User: A tyrosine, set in a loop between an aspartate and a serine, catches the eye in this tail fiber protein. I want to understand how a minibinder might fit this target.

Target: MAEWGIATWDANGVDNNTGLVRVLVLGTATLTDGQTTGTWSYALPTGMRIDYLFQNTSGTGTMDRRKFTINGGTVTISAVGSDYSAGTEPRSSGRVVFYLRAT

Starting binder: SSLKEIIKEYYKNEIIRKYDIMVEFGLKPGEMLKNDGLEMKAEAKILSNEDIKEIFREAAKELAKKHPKVIVRFRVNKDGEVEILKEEFIKN

Modelled complex:
Amino acid sequence: MAEWGIATWDANGVDNNTGLVRVLVLGTATLTDGQTTGTWSYALPTGMRIDYLFQNTSGTGTMDRRKFTINGGTVTISAVGSDYSAGTEPRSSGRVVFYLRAT
Amino acid sequence: SSLKEIIKEYYKNEIIRKYDIMVEFGLKPGEMLKNDGLEMKAEAKILSNEDIKEIFREAAKELAKKHPKVIVRFRVNKDGEVEILKEEFIKN
Repeated sequence: MAEWGIATWDANGVDNNTGLVRVLVLGTATLTDGQTTGTWSYALPTGMRIDYLFQNTSGTGTMDRRKFTINGGTVTISAVGSDYSAGTEPRSSGRVVFYLRAT
Repeated sequence: SSLKEIIKEYYKNEIIRKYDIMVEFGLKPGEMLKNDGLEMKAEAKILSNEDIKEIFREAAKELAKKHPKVIVRFRVNKDGEVEILKEEFIKN
């Protein structure tokens, strides 16, 4: 299968796109097309914070976006306009993974 | 900066960020970045195929600062355009 996007290799030419890093996933969610509301809460160990990864499964026809706001153990999404700052995502359908990171 | 330049900088930074996160997860960033290419075509509409290619190239240049070898392969397919199909970036 043709490889899409970007790939990297180490100095020995070994593919390093498939690293085995232990990541603690807190949960997942599915966002529907146009969805701009949602709230998820998780308990946080000391010294940890929540981060997210959104992966779209469709495109959208608007430049209006949604913003992920993380406050302690709570993540919310809200409607924003054509905001392309950190934490904003397209209003496309997709999946979200919430995971722990060190502060 | 023009709106176009702001959006191009945003997407470049997002590709880099998602790549780093996907590697932490042990996932294949290439498959997820394909969907980002399709989203840029669908959502922004002010980005040409050349703008999208430039975004991937600039992201690859940034990744090449910490990875010895980076390759942009890319294709979007029928009606989505983009192309490239292999460019190498070597860490200086």

Expert: All structures and binding effects here are computed, with nothing measured. The starting binder is our current lead, but it has no reliable placement on the target, so its contacts are unknown.

User: How does binder I15->A + P29->V + K45->D + V70->I fare, spanning two helices, a loop and a strand?

Expert: It ranks worse. The candidate has no dependable placement either, so no contact explains the drop.

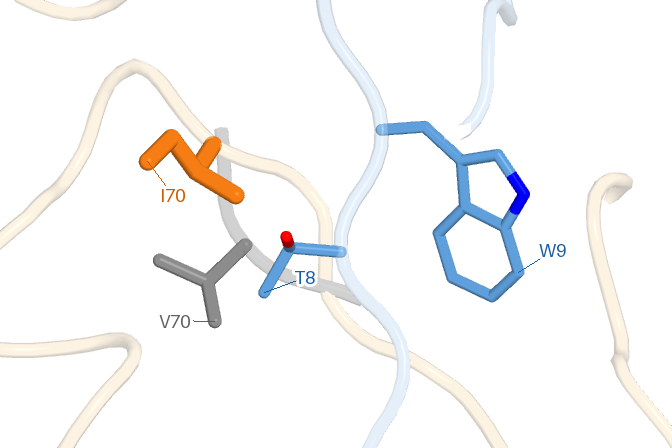
Overlay of V70->I near target T8 and W9, with the old side chain gray, the new one orange and target residues blue. Dashes in these pictures mark polar contacts in a single prediction; the description keeps to bonds found in a majority of the models.

User: What about E24->W in helix 1 + K28->Q in a loop?

Expert: Predicted affinity is lower. Two charges go and a large aromatic ring arrives, but the binder still finds no clear site.

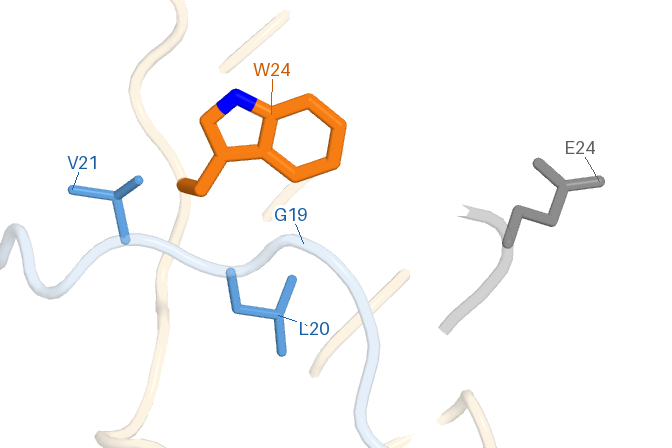
Overlay of E24->W near target G19, L20 and V21.

User: And P68->Q in a loop + R75->Y in the strand?

Expert: This is predicted to impair binding. Replacing proline can loosen a loop, though without a trustworthy complex that is only a guess.

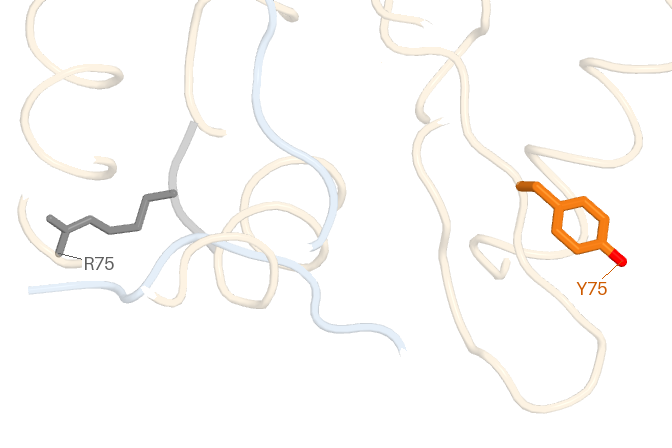
Overlay of R75->Y, with no target residue close enough to draw.

User: Suppose two basic residues turn hydrophobic, with R17->V in helix 1 + K28->L?

Expert: That ranks worse. The added nonpolar surface brings no convincing interface.

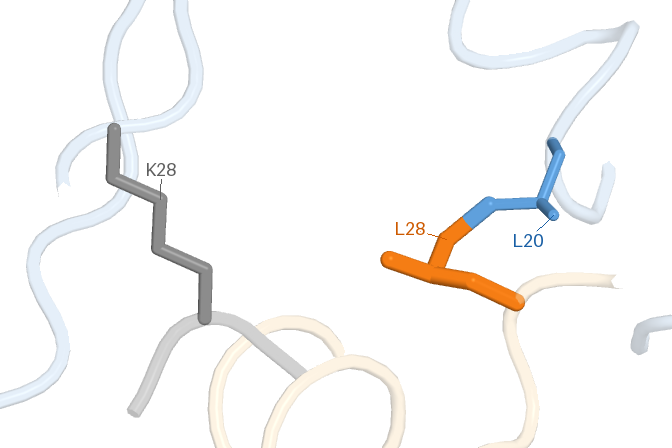
Overlay of K28->L near target L20.

User: I71->V + F74->V shrinks two strand residues. What follows?

Expert: Lower predicted affinity, with the placement still unresolved. Valine suits strands, but smaller side chains might leave gaps in the binder's own packing.

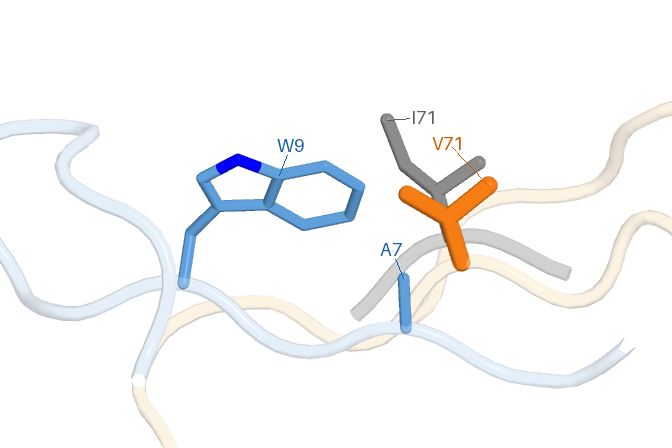
I71->V near target A7 and W9.

User: What of I7->V in helix 1 + E43->P in helix 2 + A44->S + K69->G in loops?

Expert: The candidate ranks worse and remains unplaced. Proline may disturb the helix end, but its effect cannot be separated from the rest.

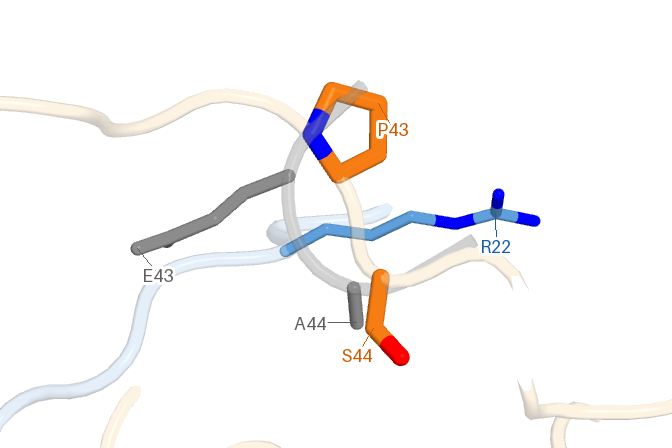
Overlay of E43->P + A44->S near target R22.

User: Does more bulk help, as in G26->Y in a loop + E43->M + R75->I + V76->W in the strand?

Expert: It is predicted to impair binding. No credible interface emerges to explain why.

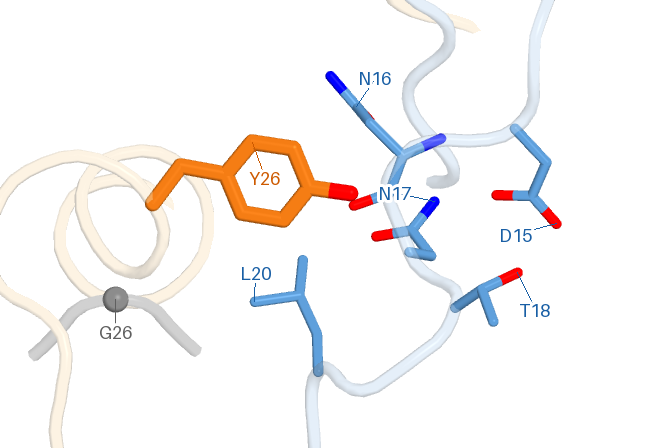
Overlay of G26->Y near target D15, N16, N17, T18 and L20.

User: How about L3->K in helix 1 + A64->K in helix 3?

Expert: Predicted affinity is higher, and this becomes the current lead, with both mutations kept. A defined complex now appears. Binder K3 hydrogen-bonds to target S82, including its backbone, and rests against target Y84, that loop tyrosine. Binder K64 makes no lasting contact.

Lysine plausibly suits this loop because its carbon chain can lie against a ring while its amine reaches oxygens, which leucine cannot hydrogen-bond to. Neither mutation is tested alone, however.

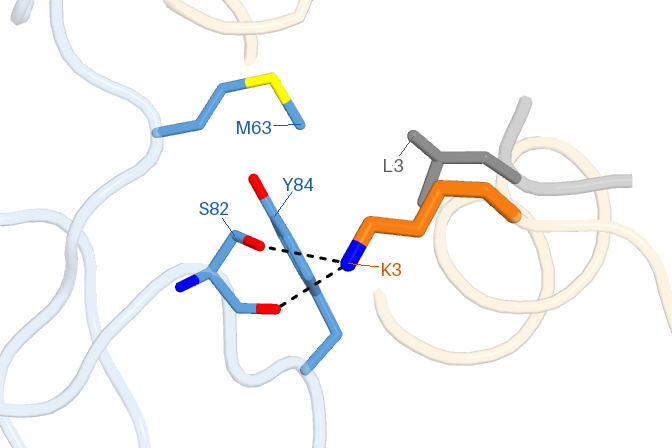
L3->K near target M63, S82 and Y84.

User: Now consider K34->R + E43->D + F74->L + R75->F. Binder E43 forms a salt bridge with target R65, and hydrogen-bonds to and lies against target Y84. Binder K34 grazes target E3, F74 grazes target G5, and R75 pairs backbones with that glycine.

Expert: It ranks worse, and the placement becomes uncertain. Aspartate keeps the charge but may be too short to serve both target R65 and Y84, though the other mutations could also matter.

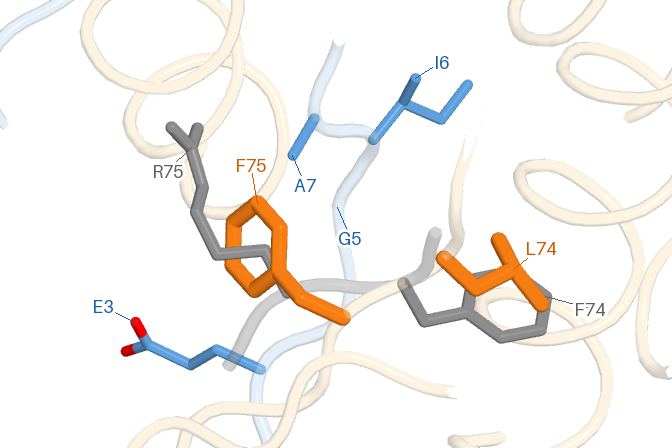
R75->F + F74->L near target E3, G5, I6 and A7.

User: And R17->E + F74->V? Binder R17 bonds to the backbone of target Y52 and pairs with target E89, while F74 only skims target G5.

Expert: Predicted affinity is far lower, and no reliable complex remains. Reversing the charge would turn attraction to target E89 into repulsion. That is a likely cause, although F74->V also appeared in an earlier losing candidate.

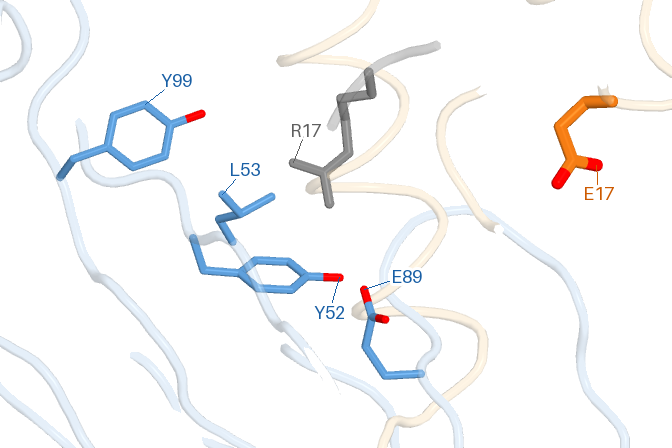
Overlay of R17->E near target Y52, L53, E89 and Y99.

User: What about N35->R + R73->I? Binder N35, in helix 2, hydrogen-bonds with target N56 and nestles against it and T57. Binder R73, in the strand, pairs backbones with target A7 and leans on target W9.

Expert: This is predicted to impair binding, leaving the binder without a clear position. Arginine may be too long for the close polar fit of asparagine, and isoleucine may cover the tryptophan less well.

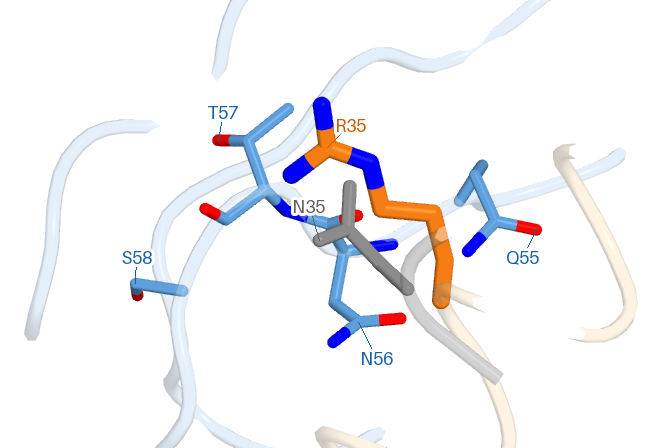
Overlay of N35->R near target Q55, N56, T57 and S58.

User: Take P29->E + I71->T. Binder P29 touches target N17, and binder I71 pairs backbones with target W9 and lies against it.

Expert: The candidate ranks far worse, with no trustworthy placement. Threonine can still pair backbones but offers less nonpolar surface, and losing proline may alter helix 2.

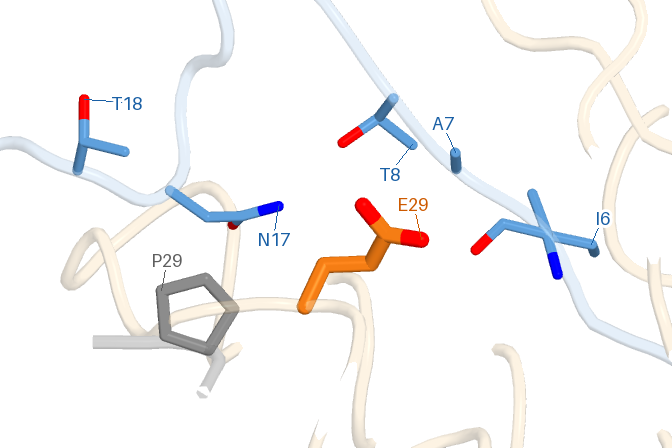
Overlay of P29->E near target I6, A7, T8, N17 and T18.

User: And M32->L + G37->P + K69->R + I71->T? Binder M32 rests on target L53 and Q55, with a backbone bond to the latter. Binder G37 brushes target W4, K69 brushes target W9 through A11, and I71 again lies on target W9.

Expert: Predicted affinity is lower, and the complex loses definition. Proline inside helix 2 could break its hydrogen bonding, and the recurring threonine is another suspect.

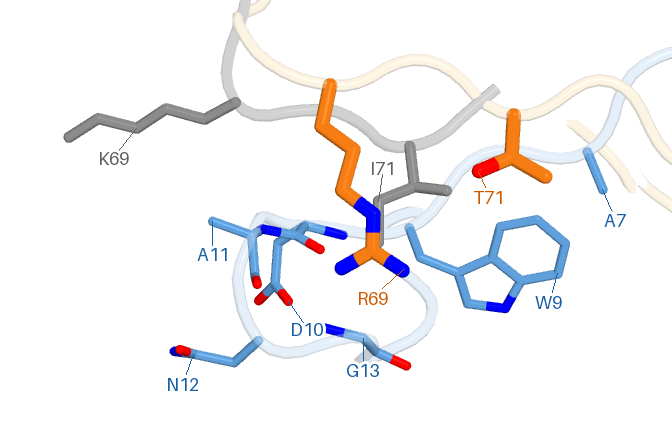
Overlay of I71->T + K69->R near target A7, W9, D10, A11, N12 and G13.

User: How does Y19->M + K34->H + V70->L + I71->V do? Binder Y19, in helix 1, touches target I6 and bonds to its backbone. Binder V70 sits against target T8, I71 against target W9, and K34 just reaches target E3.

Expert: It ranks worse. The binder shifts, and none of the new residues holds a contact. Binder E39 gains target G59, but M32 loses its bond to target Q55 and V72 leaves target I6. Methionine lacks tyrosine's hydroxyl, which may contribute to the slip.

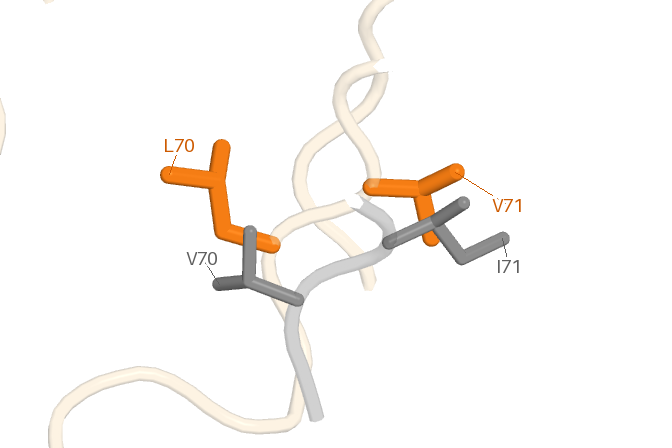
Overlay of I71->V + V70->L, with no target residue close enough to draw.

User: What of G37->A + L38->I + K41->E + R73->F? In helix 2, binder G37 skims target W4, L38 meets target S58 and K41 meets target G59. Binder R73 lies along target A7 and W9.

Expert: This is predicted to impair binding severely, and the placement is no longer dependable. The old contacts single out no cause, though both a charge reversal and a lost arginine make the binder more acidic.

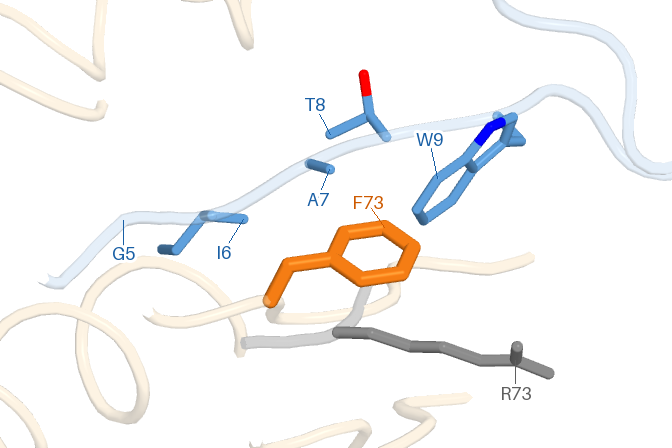
Overlay of R73->F near target G5, I6, A7, T8 and W9.

User: E14->D + R17->K + P29->A + E43->D keeps every charge. Binder E14 sits near the like-charged target E89, with which R17 pairs. Binder P29 touches target N17, and E43 engages target R65 and Y84. What happens?

Expert: It ranks far worse, with no settled complex. Charge alone seems insufficient: aspartate has less reach than glutamate, and lysine offers fewer hydrogen bonds than arginine. The lost proline may also count.

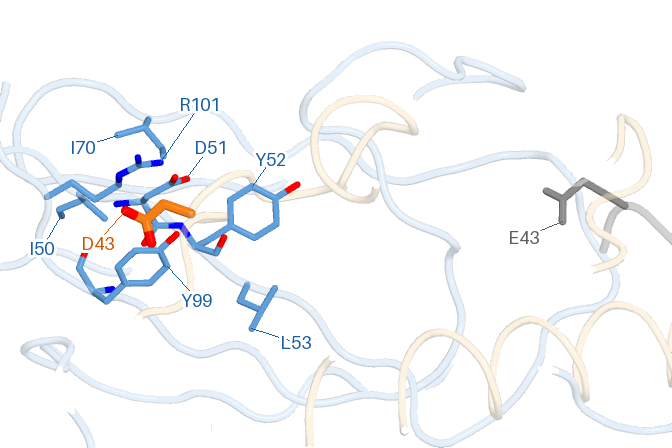
Overlay of E43->D near target I50, D51, Y52, L53, I70, Y99 and R101.

User: And I6->V + K18->N + L27->Q + N77->K? In helix 1, binder I6 grazes target Y84, while K18 lies on target L53 and bonds to target Q55. Binder L27, in a loop, brushes target N17, V21 and L53. Binder N77, in the strand, hydrogen-bonds with target E3.

Expert: Predicted affinity is lower, and the binder's position becomes doubtful. Asparagine probably cannot match lysine's span across target L53 and Q55, and a new positive charge near target E3 does not rescue the set.

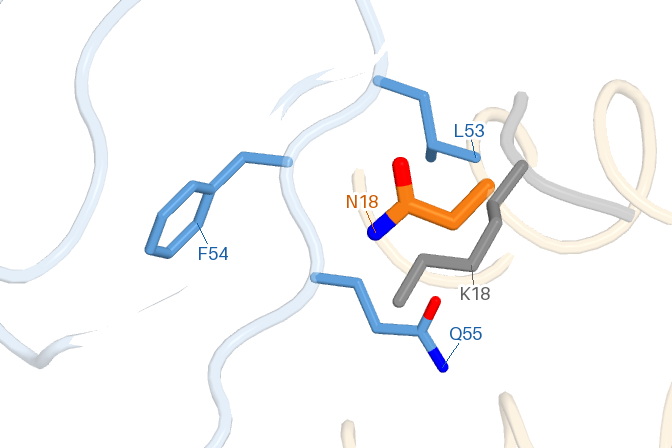
K18->N near target L53, F54 and Q55.

User: What about D36->M + L38->K + K53->A + K69->G? Binder D36, in helix 2, grazes target W4 and Q55, and L38 meets target S58. Binder K53, in helix 3, rests on target W4, and K69 skims target W9 through A11.

Expert: Predicted affinity is much higher, making this the current lead. The new residues do little directly: binder M36 brushes target N56, K38 target G59 and A53 target I6, while G69 holds no contact.

Instead, the binder shifts. Its K18 gains a salt bridge with target E89, E24 gains one with target R101, and F25 settles on target Y99. Binder R17 gives up its bond to target Y52, and M32 leaves target Q55. The mutations may let helix 1 seat better, but none earns individual credit, and K69->G also featured in a losing candidate.

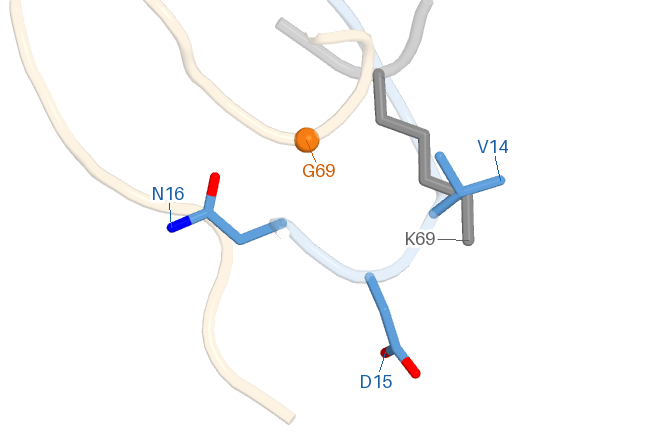
Overlay of K69->G near target V14, D15 and N16.

User: Which design is best overall?

Expert: That last candidate, carrying L3->K + D36->M + L38->K + K53->A + A64->K + K69->G. It ranks far better than the start, and its interface is confidently predicted.

Final binder: SSKKEIIKEYYKNEIIRKYDIMVEFGLKPGEMLKNMGKEMKAEAKILSNEDIAEIFREAAKELKKKHPGVIVRFRVNKDGEVEILKEEFIKN

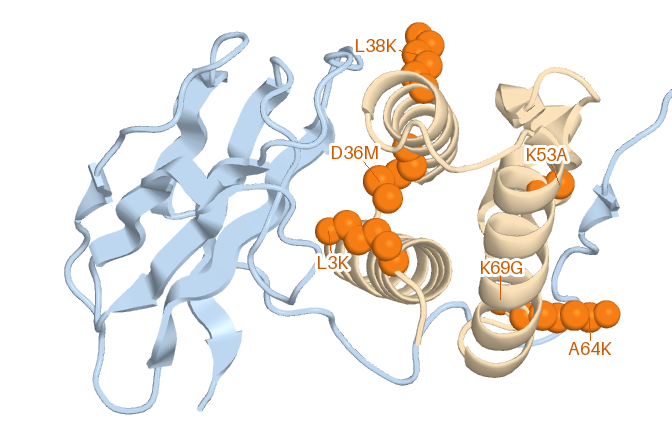
The whole final complex, with the target pale blue, the binder pale orange and side chains that differ from the start as orange spheres.

User: So what does this target want?

Expert: The predictions favor an interface led by binder helix 1. Lysine at position 3 hydrogen-bonds to target S82, while nonpolar I7 and aromatic Y10 and Y11 gather around target Y84. Long basic side chains at binder 17 and 18 meet target E89. Hydrophobic binder I21 and F25 cover the patch of target V23, L53, V97 and Y99, and acidic binder E24 pairs with target R101.

In helix 2, the predictions favor a compact polar N35 against target N56, a small A42 by target G59 and G61, and a full-length glutamate at 43 for target R65.

They argue against reversing or shortening those charged side chains, putting proline inside helix 2, and shrinking binder I71. Since mutations always came in groups, each of these preferences remains an inference.